A surface that mixes exposed hydrocarbon with polar groups poses a double problem: a binder has to cover the greasy parts without leaving the polar ones buried and unpaired. The site here, on a Dabb family protein from Cytophagales, was such a surface, formed from helices, strands and a connecting loop. Its partner was a 63-residue minibinder. All structures and changes in binding were computed, and no experiment checked them.

Target sequence: MKKNLTLWVVLILTAGFANAQSTTPTRLLRHIVLLTFKEGAPASGIKEVDDSFRNLSVKLKQVKAYETGTVLAEGQSKTITHVYTLGFTSEQDLAGYGASPEHQQHIKIGVSIIERGQAIDYWTTTDPAPSKH

Starting binder: DIEEVLEERKNEDYDYYLKETFYNNDGEEYYLVKVYDKSNKSSDGWGIAKKEGDSYKFFFVRF

Here is the predicted structure of the unmutated complex.
Amino acid sequence: MKKNLTLWVVLILTAGFANAQSTTPTRLLRHIVLLTFKEGAPASGIKEVDDSFRNLSVKLKQVKAYETGTVLAEGQSKTITHVYTLGFTSEQDLAGYGASPEHQQHIKIGVSIIERGQAIDYWTTTDPAPSKH
Amino acid sequence: DIEEVLEERKNEDYDYYLKETFYNNDGEEYYLVKVYDKSNKSSDGWGIAKKEGDSYKFFFVRF
Repeated sequence: MKKNLTLWVVLILTAGFANAQSTTPTRLLRHIVLLTFKEGAPASGIKEVDDSFRNLSVKLKQVKAYETGTVLAEGQSKTITHVYTLGFTSEQDLAGYGASPEHQQHIKIGVSIIERGQAIDYWTTTDPAPSKH
Repeated sequence: DIEEVLEERKNEDYDYYLKETFYNNDGEEYYLVKVYDKSNKSSDGWGIAKKEGDSYKFFFVRF
């Protein structure tokens, strides 16, 4: 009887590479913007700037990650600073963001209430934790 | 006049071009400026200028 060895079932497993495509990106190009608003800037104007960044993050497919917040007060500061953190997967996408018609309209919003702005661009050195809502 | 100031601002590292004149809600005149970084195209950006007296105040927009 030569049937006994064939009862050891060999399972052939195939892994679909499509499942791997659902994971978060391994590296992000972060574009961090700090905007300090003028002393006494109206809350409605500040909200308009916040809303403008959020609208960009939704409309522009290049933006792969987005979060925002208020910088914690330090000492006797009389001004408010907001942080806007964007994520991209390439320098080309960051450049496309900056050149887009949507961005051109965005940067006009709040010009009269912004005291100063600063941006920091860097590549993450490790996989980012999932940050989507 | 803004275009003359921008031409004078050009150097070996940066070019500056007037893109648009625009106004805030109070009717104040601003200038949207395209900035080209000749050494690093990914650092191309925007500037905003406003006339103050006899000069222009200029700042880079890095949003």

Each mutant was made from the working design, the best so far, and compared with it. Edits always refer to the binder, and residues of the other chain are marked as the target's.

The first mutant changed Phe22 to Ile, Leu32 to Asn and Ile48 to Leu, all on strands. Phe22 had rested on target Lys108 and Val111, Leu32 on target Ile107, and Ile48 on target Val111. It ranked far worse, and no reliable bound arrangement emerged. Disturbing so much hydrophobic packing was a plausible cause, though no single edit could be blamed.

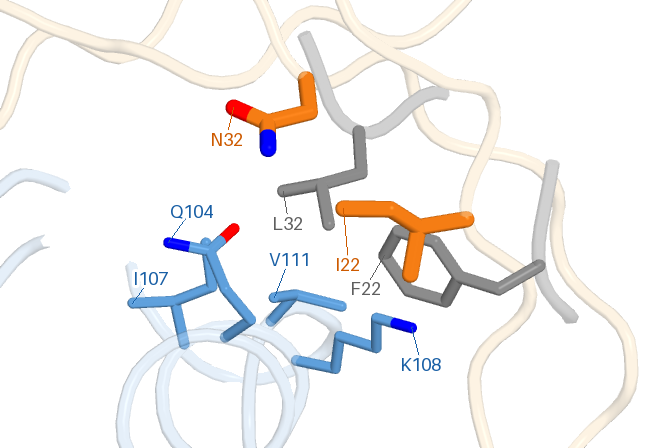
Leu32 to Asn and Phe22 to Ile near target Ile107, Lys108 and Val111, with old side chains gray, new ones orange and target residues blue. These views use one predicted model apiece and draw its polar contacts as dashes; the description keeps to bonds found in a majority of the models.

Next came Trp46 to Tyr and Phe63 to Gln. Trp46, on the third strand, had hydrogen-bonded to the backbone of target Gly98 and lain against Gln104 and Ile107. The terminal Phe63 had packed on target Leu35, Phe53 and Ile107, its backbone bonding to His31, Tyr97 and His103. This was a far better predicted binder and became the working design. Tyr46 kept its packing and hydrogen-bonded to target Gln104 instead. Gln63 also kept its packing, lost the bond to target His103 and gained one to His106, while binder Arg62 formed a salt bridge with target Asp121. Both new side chains probably suited a partly polar surface, but their shares could not be separated.

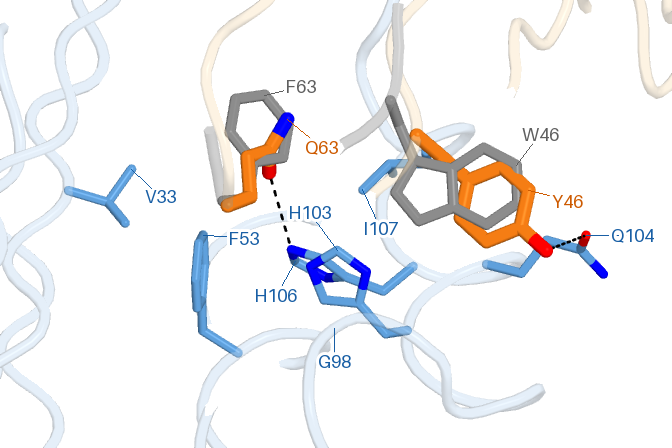
Phe63 to Gln and Trp46 to Tyr, with target Phe53, Gln104, His106 and Ile107.

Gln63 to Val then replaced the amide that bonded to target His106. The mutant ranked far worse. Valine still touched target Phe53 and Ile107, but lost Leu35 and the hydrogen bonds to His106 and Tyr97. The pocket seemed to reward reach and a polar tip, and valine has neither.

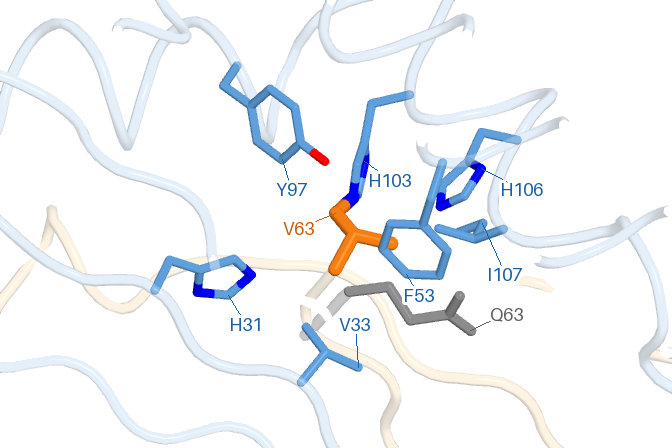
Gln63 to Val among target His31, Phe53, Tyr97, His106 and Ile107.

Asn24 to Tyr altered a first-strand residue that had only grazed target Val111 and Ser112. It was expected to help and was carried forward. The ring lay along the target loop from Ile109 to Ser112, with a hydrogen bond to the Gly110 backbone, and binder Asp26 settled against target Ser112. Tyrosine probably fitted because an exposed loop offers both surface to cover and backbone groups to pair.

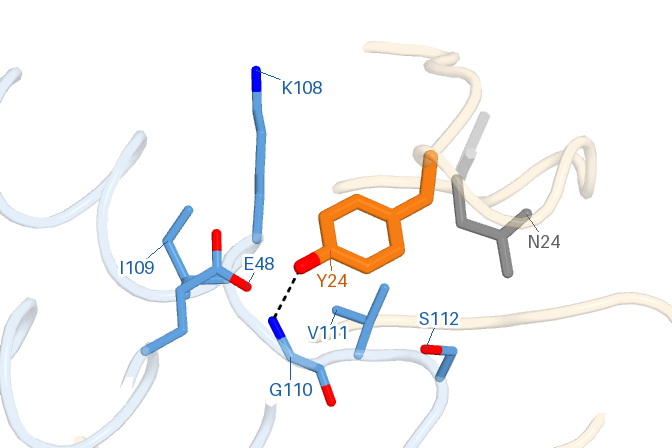
Asn24 to Tyr beside target Ile109, Gly110, Val111 and Ser112.

Another mutant combined Phe22 to Met, Tyr24 to Trp and Gln63 to Met, at the contacts with target Lys108 and Val111, the Gly110 loop and the His106 pocket, respectively. It ranked far worse, with no trustworthy pose. Losing the hydroxyl and the amide may have mattered, as may losing the Phe22 ring.

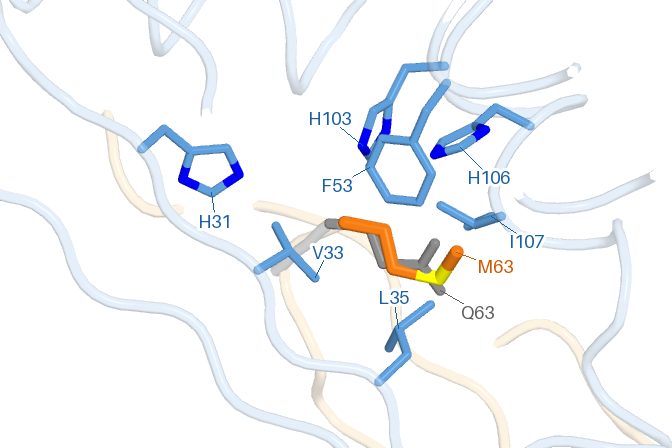
Gln63 to Met near target Leu35, Phe53, His106 and Ile107.

Ser42 to Gly, Phe59 to Tyr and Arg62 to Lys followed. Ser42, in a loop, had brushed target Glu91 and Ala95, and Phe59, on the fourth strand, had packed on target Ile114, Arg116 and Gly117. Arg62 had engaged target His31, Ala119 and Asp121. The result was a far poorer predicted binder that could not be placed with confidence. Even conservative swaps change size and hydrogen bonding, but no contacts were available to show which mattered.

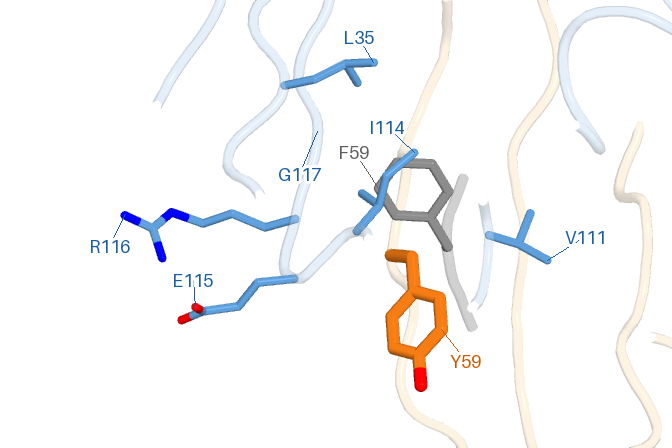
Phe59 to Tyr near target Ile114, Arg116 and Gly117.

Val61 to Lys and Arg62 to Tyr changed the binder's tail, where Val61 lay on target Gly117 and Gln118 and Arg62 paired with target Asp121. The pair was expected to hurt. Lys61 only skimmed target Ala119, while Tyr62 took over Gly117 and Gln118. The salt bridge and the backbone bond from position 62 to target His31 disappeared, a likely part of the cost.

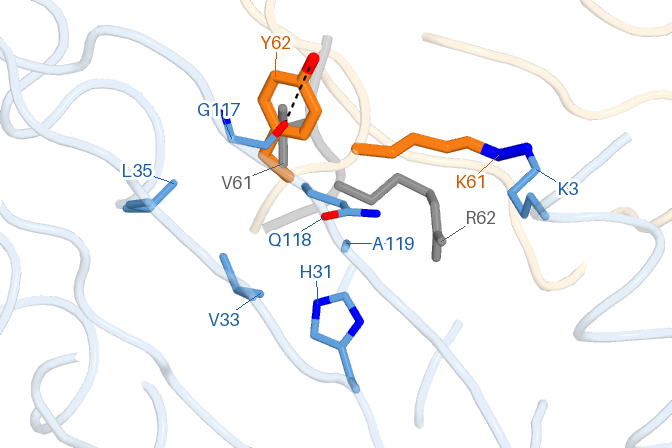
Arg62 to Tyr and Val61 to Lys, with target His31, Gly117, Gln118 and Ala119.

Ser43 to Arg, Ile48 to Ala and Val61 to Leu came together. The loop residue Ser43 had no lasting contact, Ile48 packed on target Val111, and Val61 on target Gly117 and Gln118. This mutant ranked better and became the working design. Arg43 formed a salt bridge with target Asp121, Ala48 scarcely reached Val111, and Leu61 had no steady partner. Elsewhere, binder Lys57 paired with target Glu115 and binder Ser42 met target Glu91, while Tyr46 left target Ile107. New charge pairs and a slight reseating may have outweighed the lost packing.

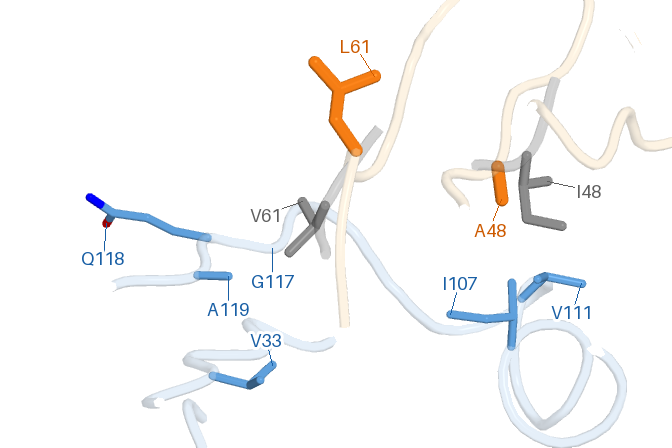
Val61 to Leu and Ile48 to Ala, with target Val111, Gly117 and Gln118.

Tyr24 to Gly removed the ring covering the target's Gly110 loop. It was a poorer predicted binder. Glycine kept only a faint touch on target Val111, and farther away binder Phe59 lost its backbone hydrogen bond with target Gly117. With asparagine also inferior here, the ring appeared to help seat the whole sheet.

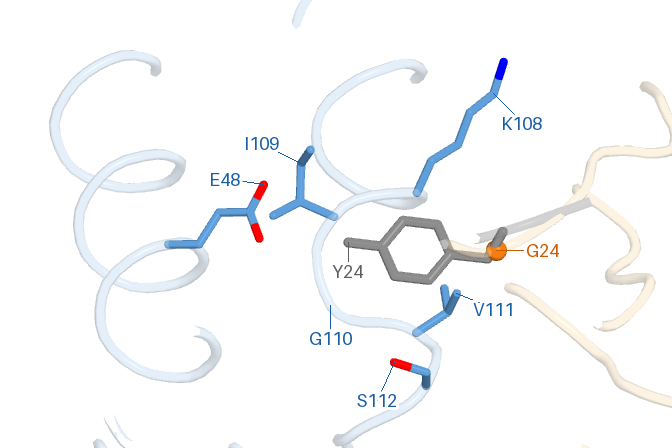
Tyr24 to Gly beside target Ile109, Gly110, Val111 and Ser112.

Lys34 to Phe changed a second-strand residue with no regular target contact. It ranked worse. Phe34 reached target Ala99 and Tyr46 gained packing, but Arg62 lost its contacts with target His31 and Ala119. Added contact at the edge may have come at the tail's expense.

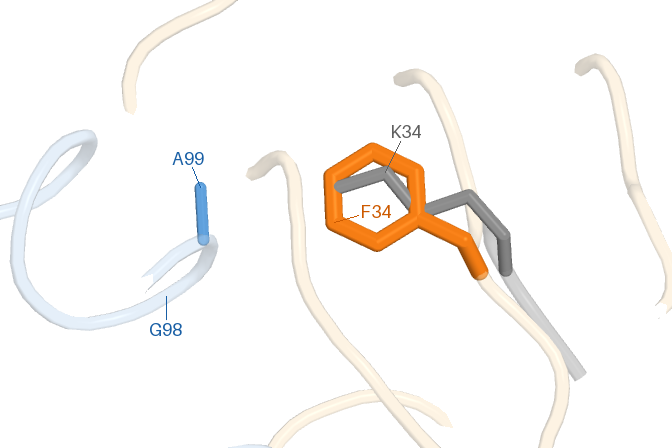
Lys34 to Phe near target Gly98 and Ala99.

Ala48 to Ile restored the original residue where alanine just touched target Val111. The edit was expected to hurt. Isoleucine packed on target Ile107 and Val111, yet Arg62 lost its hydrogen bond to target His31. This reversal showed that alanine was itself preferred in this background, perhaps because it let the chains settle together.

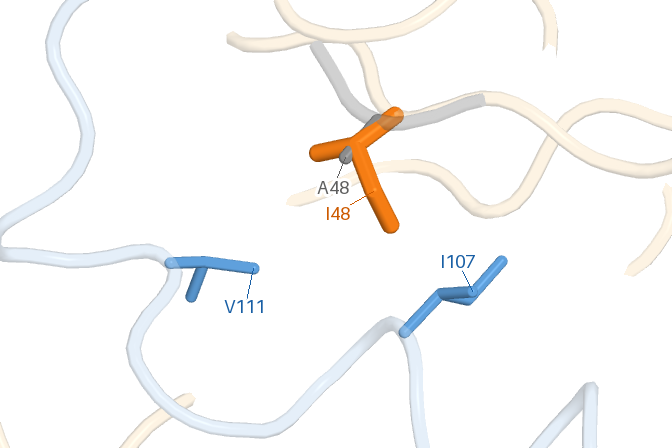
Ala48 to Ile against target Ile107 and Val111.

Ala48 to Glu put a charge at the same spot facing target Val111. It too ranked worse. Glutamate packed on that valine without gaining a salt bridge, and binder Phe60 lost target Ile107 and Ile114. Extra bulk could explain both results at position 48, with an unpaired charge possibly adding to this one.

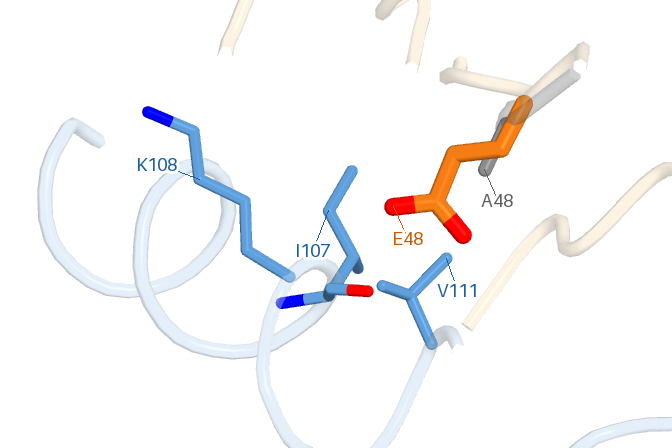
Ala48 to Glu near target Ile107, Lys108 and Val111.

The next edits were Leu32 to Ser, Ser39 to Val and Gly47 to Ser. Leu32 had packed on target Ile107, Gly47 had grazed it, and the loop residue Ser39 had no stable contact. The mutant ranked far worse and adopted a different pose. Ser32 had no steady partner, Val39 met target Gln76, and Ser47 brushed target Glu115. Loss of the hydrophobic leucine was a reasonable suspect, although it was never tested alone.

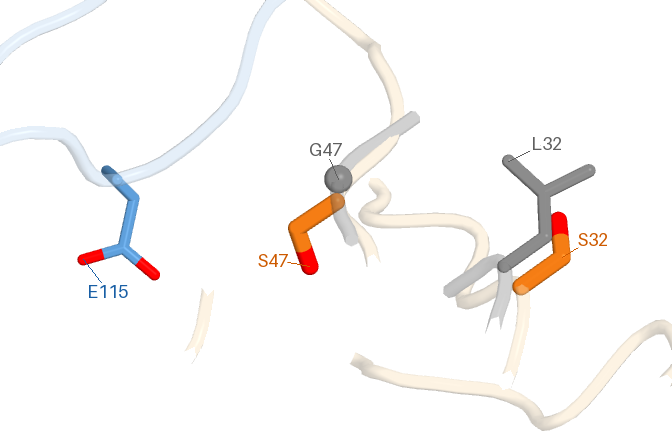
Leu32 to Ser and Gly47 to Ser near target Glu115, with the old binder laid onto the new pose.

Lys34 to Phe was then paired with Asn40 to Arg. Lys34 had no steady partner, and Asn40, in a loop, lightly touched target Glu91. The combination was a poorer predicted binder. Arg40 formed a salt bridge with target Glu91, while Phe34 made no lasting contact. Since Phe34 had ranked worse alone, it was the likelier burden.

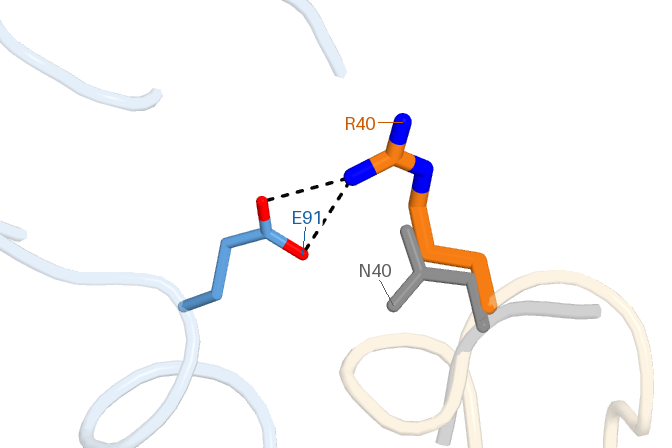
Asn40 to Arg beside target Glu91.

Asn25 to Lys and Asn40 to Arg changed loop residues that had skimmed target Ser112 and Glu91, respectively. They were expected to hurt greatly. Lys25 paired with target Glu48 and Arg40 with target Asp121, but Phe59 lost its backbone bond to target Gly117, and Phe60 left target Ile107 and Gly117. The new salt bridges may have drawn the fourth strand out of place.

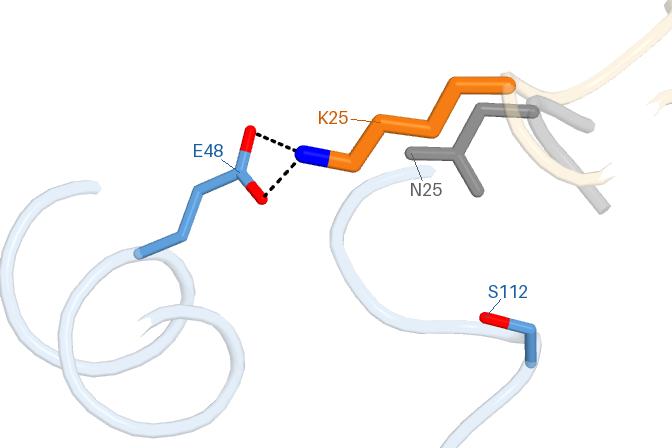
Asn25 to Lys, with target Glu48 and Ser112.

Lys19 to Pro came with Ser42 to Ala. Lys19, on the first strand, had just reached target Gln104, and Ser42 had packed on target Glu91. This mutant ranked worse. Pro19 had no steady contact, while Ala42 kept target Glu91 and added Leu94. The contacts did not explain the loss, though proline, lacking a backbone NH, often disrupts strands.

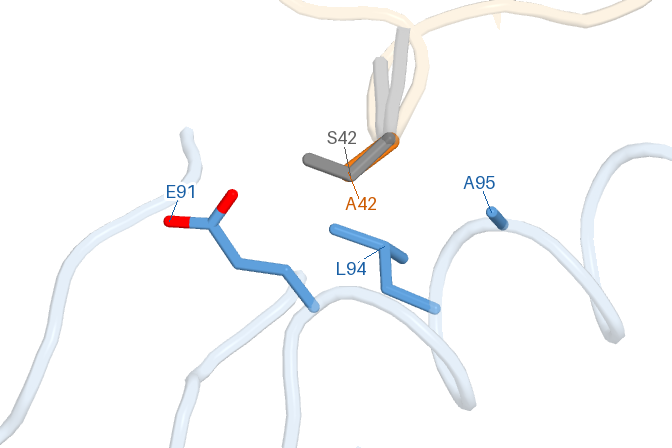
Ser42 to Ala near target Glu91, Leu94 and Ala95.

Asn40 to Arg, Ser42 to Ala and Gly47 to Ser were also combined. The first two old residues had touched target Glu91, and Gly47 had brushed target Ile107. The mutant ranked about the same, so the working design stayed. Arg40 formed a salt bridge with target Glu91, and the other two kept similar contacts. These edits were tolerated together, which shifted suspicion toward their companions in earlier mutants.

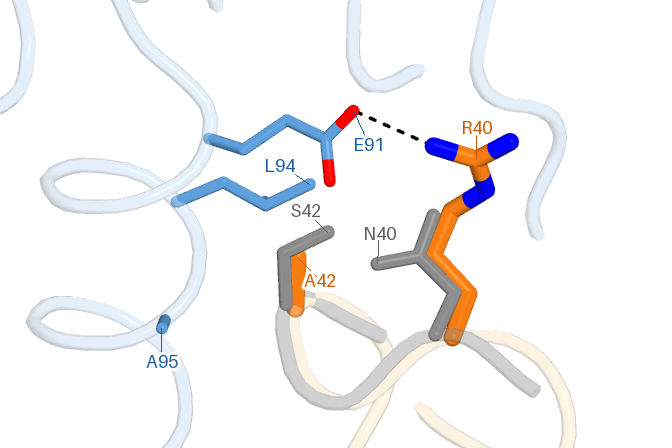
Ser42 to Ala and Asn40 to Arg, with target Glu91, Leu94 and Ala95.

The best design overall carried Asn24 to Tyr, Ser43 to Arg, Trp46 to Tyr, Ile48 to Ala, Val61 to Leu and Phe63 to Gln. It ranked far better than the start, with a confidently modelled interface.

Final binder: DIEEVLEERKNEDYDYYLKETFYYNDGEEYYLVKVYDKSNKSRDGYGAAKKEGDSYKFFFLRQ

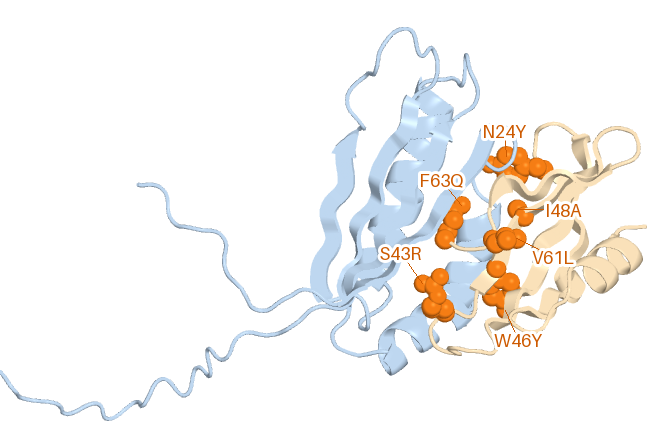
The whole final complex, with the target pale blue, the binder pale orange and side chains that differ from the start as orange spheres.

For this target, the predictions favored hydrophobic cover over its Ile107, Val111 and Ile114, supplied by binder Phe22, Tyr30, Leu32 and Phe60, with a small residue at 48. They favored side chains that both pack and hydrogen-bond: Tyr24 on the target's Gly110 loop, Gln63 at its His106 and, with less direct evidence, Tyr46 at its Gln104. Binder Phe59 held a backbone bond to target Gly117. Around this core, Arg43 and Arg62 paired with target Asp121, Lys57 with target Glu115, and Glu20 with target Lys108. The predictions argued against valine at 63, glycine at 24, bulk at 48 and phenylalanine at 34 and, more tentatively, against polar residues at 32, proline at 19, replacing Arg62, and outlying salt bridges gained at the expense of central contacts.